The target is the divalent-cation tolerance protein CutA from a Saprospiraceae bacterium.

Target sequence: MEVLLIYVTCPSREVAESLGKAVVEQRLAACYNAWQIQSFYWWENATNQEDEWVILLKTRPELESPIESVLLASHPYEVPCILRWSAKVNQDYGEWIYRETKPGN

Starting nanobody (VHH), numbered sequentially: QVQLVETGGGLVQAGGSLRLSCATSGFTYTDYLEGWYRQAPGKERELVASINNKGFLIYADSVKGRFTISRDNAKNTISLEMNSLKPDDTAVYYCNIERVRGNRTSNWGQGTQVTVSS

All structures and binding outcomes described here are computed predictions rather than measurements.

## Round 1

R101D+R104Y in CDR3 gives a large predicted loss. In the parent sequence, Arg101 lies against target Tyr41, Trp43 and Tyr77 and pairs with target Glu52. Binder Arg104 forms a salt bridge with target Glu50 and hydrogen bonds to the target backbone at Pro11 and Asp51. The variant cannot be placed reliably. Losing positive charge beside an acidic surface is a plausible cause, although the two changes cannot be separated.

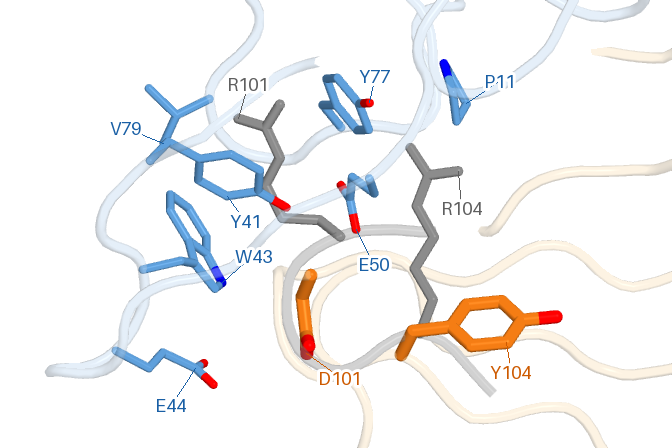
R101D+R104Y overlaid on the earlier pose near target Tyr41, Trp43, Glu50 and Tyr77, with old side chains gray, new ones orange and target residues blue. In every panel, a dashed line is a polar contact in that particular model; the text counts only contacts that most of the models share.

## Round 2

With G102M in CDR3, computed binding goes down. The backbone hydrogen bond from Gly102 to target Tyr41 gives way to methionine packing against target Trp43 and Glu44. Binder Arg99 also loses its salt bridge to Glu44, suggesting that the new side chain intrudes around that acid.

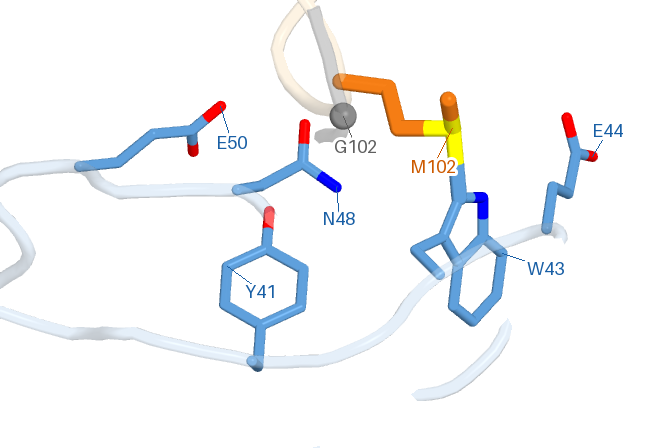
G102M beside target Tyr41, Trp43 and Glu44.

## Round 3

L33Y in CDR1 is predicted to be damaging. Leucine rests against target Pro76, whereas tyrosine leaves that contact and only grazes target Val15. The larger ring probably fits this small nonpolar site poorly.

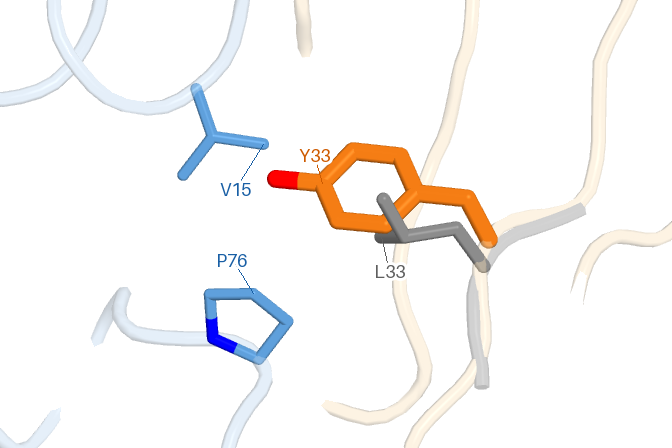
L33Y with target Val15 and Pro76.

## Round 4

Y32H in CDR1 leaves computed binding essentially unchanged. Both rings make only marginal contact with target Pro76, so little is exchanged at the interface. The parent sequence keeps tyrosine.

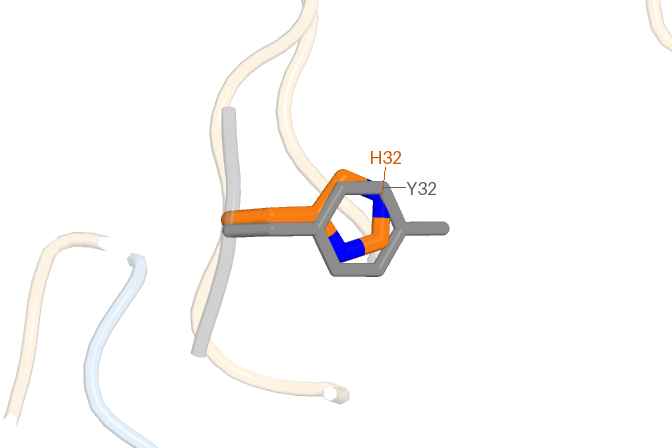
Y32H, with no target residue close enough to be drawn.

## Round 5

G102Y is predicted to be tolerated, but is not retained. Tyrosine trades the CDR3 backbone hydrogen bond for packing against target Tyr41 and Trp43. Binder Arg99 and Arg101 lose their salt bridges, and Arg101 also leaves Trp43. Aromatic packing may offset these losses in a way that methionine does not.

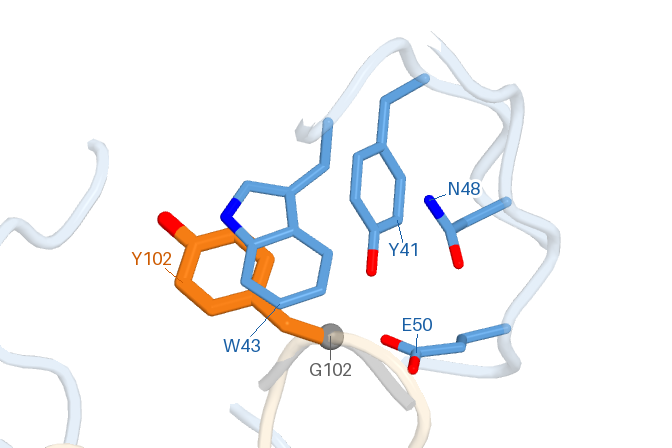
G102Y beside target Tyr41 and Trp43.

## Round 6

L57K in CDR2 yields a predicted gain and enters the parent sequence. Leucine only brushes target Ser18, and lysine has no persistent target contact, so direct contacts do not explain the result. A charged side chain may simply suit this peripheral position.

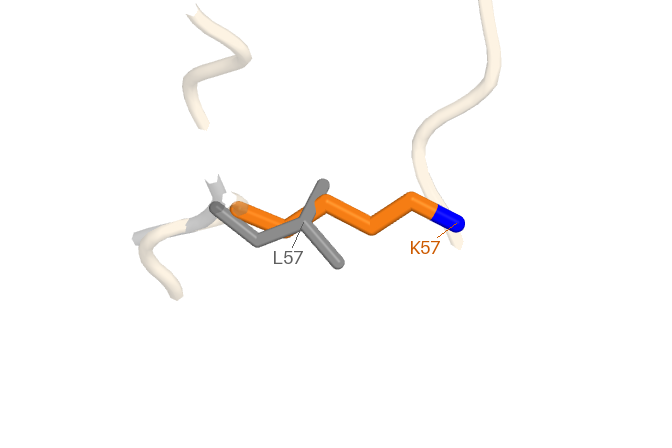
L57K, with no target residue close enough to be drawn.

## Round 7

The modelled interaction gets weaker with D31Y in CDR1. Tyrosine preserves packing against target Tyr77 and Glu78, but lacks the aspartate's hydrogen bond to the Glu78 backbone. Binder Val100 replaces Asn52 against target Pro76, and binder Arg101 loses a hydrogen bond to the backbone of target Val79. The aspartate's bond appears to matter more than any repulsion from Glu78.

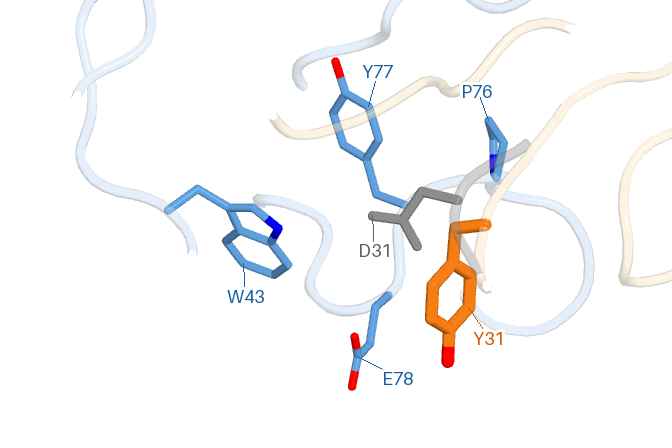
D31Y next to target Pro76, Tyr77 and Glu78.

## Round 8

F56V+G102R produces a predicted loss. In CDR2, Phe56 spans the target's helical residues Ser18, Leu19, Ala22 and Ser74, of which valine reaches only Ser74. In CDR3, Arg102 exchanges the backbone bond to target Tyr41 for packing on target Trp43 and a salt bridge with Glu44. Binder Asp31 and Lys54 also lose packing. Reduced coverage of the helices may contribute, but neither change is tested alone.

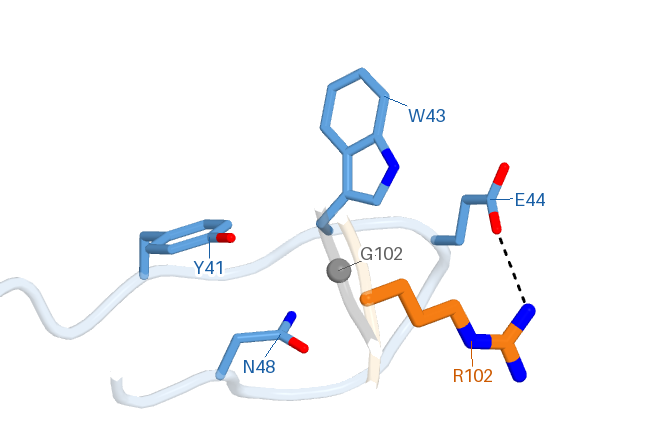
G102R near target Tyr41, Trp43 and Glu44.

## Round 9

Computed binding goes down with F56L+R104G. Binder Leu56 contacts target Ser74 and Pro76 but gives up Ser18, Leu19 and Ala22. Binder Gly104 lacks the arginine's salt bridge and hydrogen bonds and scarcely reaches target Glu50. Nearby contacts rearrange, and binder Lys54 loses its bond to the backbone of target Leu72. Either change could account for the result.

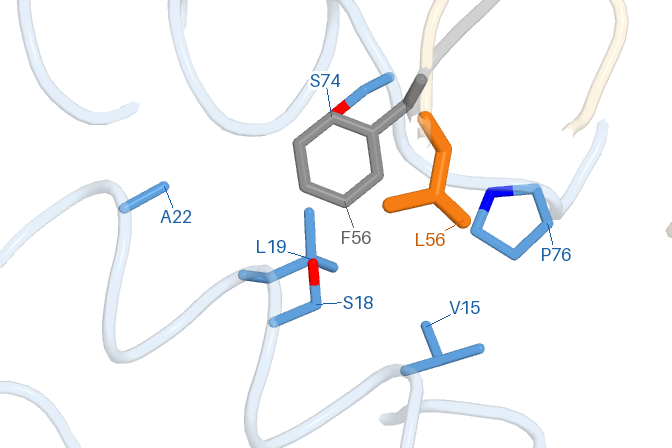
F56L among target Ser18, Leu19, Ala22, Ser74 and Pro76.

## Round 10

R99Y+R101H in CDR3 is predicted to be severely damaging. Tyr99 forfeits the salt bridge to target Glu44 and only skims target Trp43. His101 still packs against target Tyr41, Trp43 and Tyr77, but loses the Glu52 salt bridge and the bond to the Val79 backbone. As in round 1, two positive charges disappear together, which suggests that packing alone is insufficient for this loop.

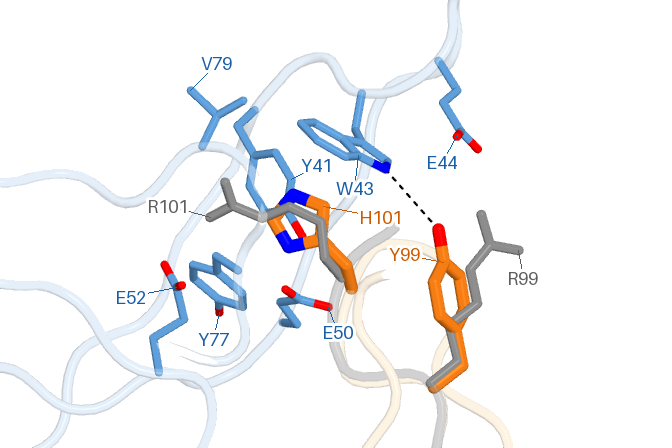
R99Y+R101H near target Tyr41, Trp43, Glu44, Glu52 and Tyr77.

## Round 11

The modelled interaction gets stronger with F56Y+R99K, and both changes are carried forward. Binder Tyr56 keeps the packing on target Leu19 and Ser74, leaves Ala22, and hydrogen bonds to the side chain and backbone of Ser18. Binder Lys99 stays positive but only grazes target Glu44, and binder Arg101 loses its pairing with target Glu52. Those salt bridges therefore seem dispensable. The new hydrogen bonds are a possible benefit, but this round cannot assign the credit.

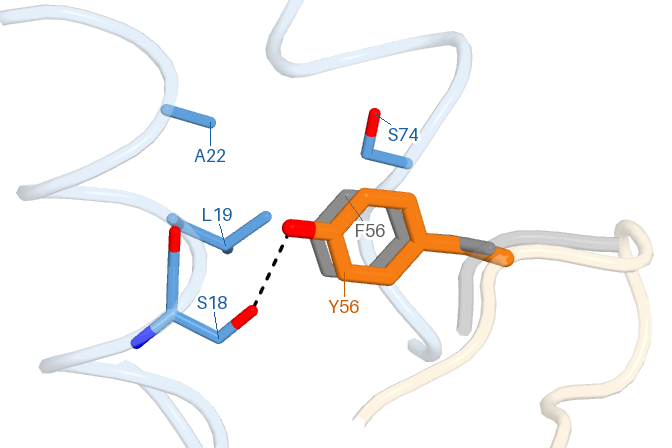
F56Y with target Ser18, Leu19, Ala22 and Ser74.

## Round 12

N52T in CDR2 is predicted to be advantageous and joins the parent sequence. Like asparagine, threonine bonds to the backbone of target Ser74 and packs against target Pro76. The differences lie nearby: binder Leu33 now packs on target Val15 and Pro76, and binder Asn53 gains a hydrogen bond to the Pro76 backbone. The compact, branched side chain may let its neighbours settle closer.

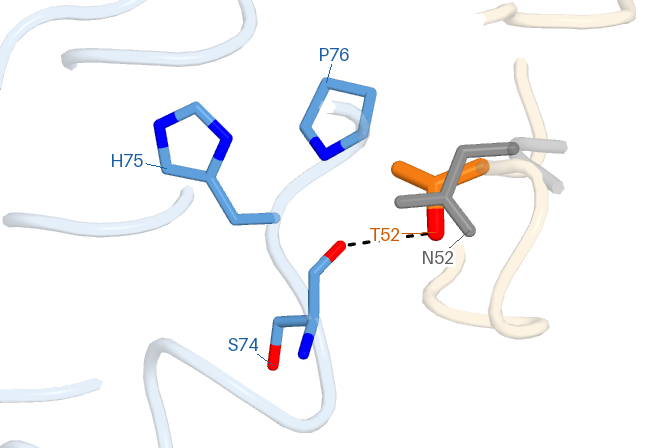
N52T beside target Ser74, His75 and Pro76.

## Round 13

Y32S brings a predicted loss. Serine, like tyrosine, hardly contacts target Pro76, but binder Asn53 loses its hydrogen bond and packing there, and binder Arg101 leaves target Tyr41. Since histidine is tolerated at position 32, a ring here may support the binding loops indirectly.

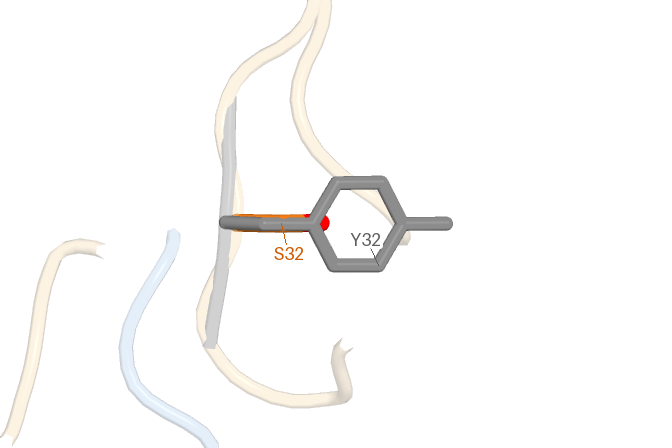
Y32S, with no target residue close enough to be drawn.

## Round 14

R101K makes no appreciable difference to computed binding, and the parent sequence keeps arginine. Lysine lies against the same target residues, Tyr41, Trp43 and Tyr77. A long, positively charged side chain of either kind appears to suit this aromatic patch.

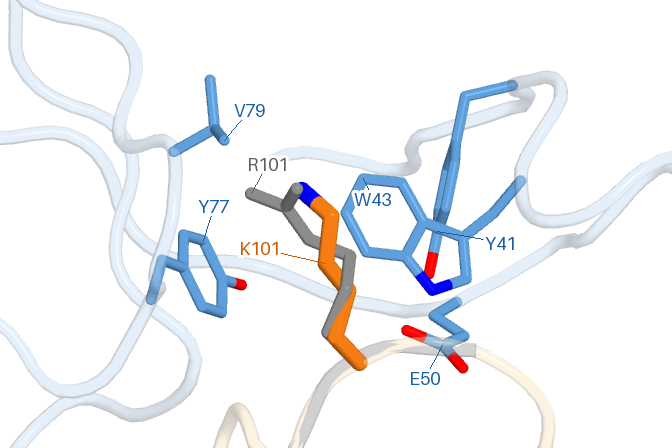
R101K against target Tyr41, Trp43 and Tyr77.

## Round 15

Y56F+R101K is predicted to be tolerated and is not adopted. Binder Phe56 loses the hydrogen bonds to target Ser18 but packs on Ser18, Leu19, Ala22 and Ser74, while binder Lys101 keeps the aromatic contacts. Because R101K alone is neutral, the ring at position 56 probably matters more than its hydroxyl. The predicted gain in round 11 therefore cannot safely be attributed to those hydrogen bonds.

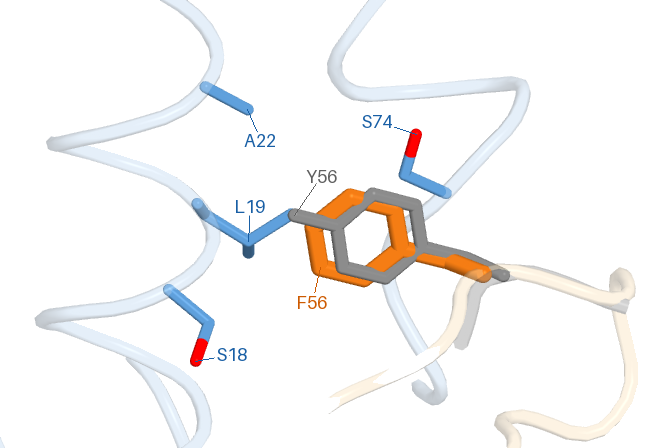
Y56F with target Ser18, Leu19, Ala22 and Ser74.

## Round 16

With D31L, the modelled interaction gets much weaker. Leucine packs against target Trp43 and Glu78, losing Tyr77 and the hydrogen bond to the Glu78 backbone. Binder Thr52 and Asn53 also lose their bonds to the target backbone, and binder Leu33 leaves target Val15. Salt bridges gained from binder Asp61 to target Lys21 and from binder Arg101 to target Glu52 do not compensate. Together with D31Y, this suggests that the aspartate helps position the surrounding interface.

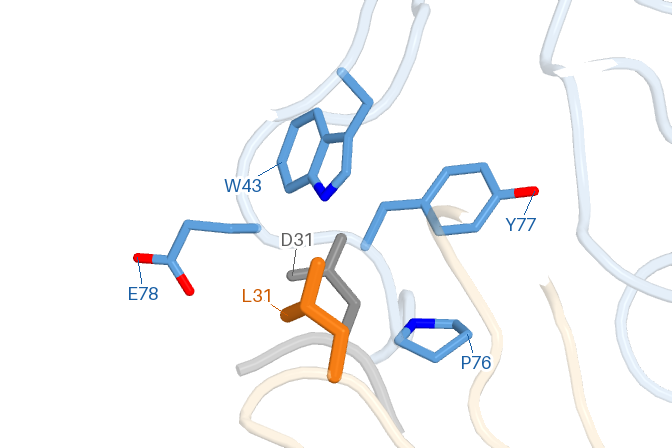
D31L near target Trp43, Tyr77 and Glu78.

## Final design and what the predictions favor

The best design carries N52T+F56Y+L57K+R99K. It shows a large predicted gain over the starting nanobody and has a confidently modelled interface.

Final sequence: QVQLVETGGGLVQAGGSLRLSCATSGFTYTDYLEGWYRQAPGKERELVASITNKGYKIYADSVKGRFTISRDNAKNTISLEMNSLKPDDTAVYYCNIEKVRGNRTSNWGQGTQVTVSS

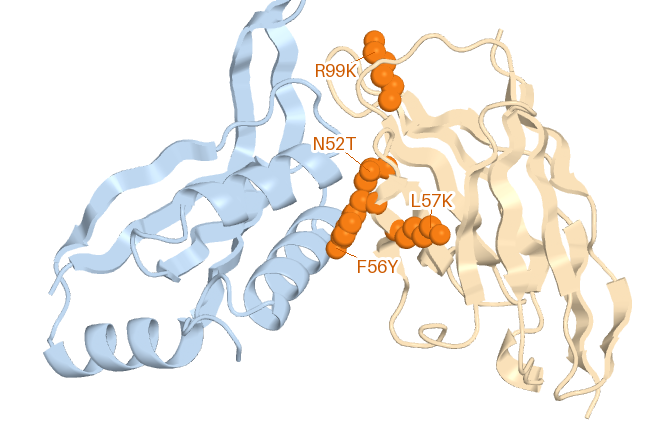
The final complex, with the target pale blue, the binder pale orange and side chains that differ from the start as orange spheres.

The predictions favor a binder that hydrogen bonds to the target backbone from Leu72 to Glu78, using Asp31, Thr52, Asn53 and Lys54. Binder Leu33 supplies compact nonpolar packing on target Val15 and Pro76, and a ring at binder position 32 seems to provide indirect support. The target's helical surface around Ser18, Leu19 and Ser74 suits tyrosine or phenylalanine at binder position 56, with Ile58 packing alongside. Lysine is favored over leucine at position 57 despite making no steady contact.

In CDR3, the predictions favor arginine or lysine at position 101 against target Tyr41, Trp43 and Tyr77. The final design also keeps a positive charge at 99, Val100 against target Pro11 and Tyr77, and Arg104 beside target Pro11, Glu50 and Asp51. Glycine suffices at binder position 102, where tyrosine is tolerated.

The predictions disfavor leucine or tyrosine at binder position 31, serine at 32, tyrosine at 33 and methionine at 102. Smaller aliphatic residues at 56 and removal of positive charge from CDR3 also appear best avoided, although that evidence comes only from paired changes.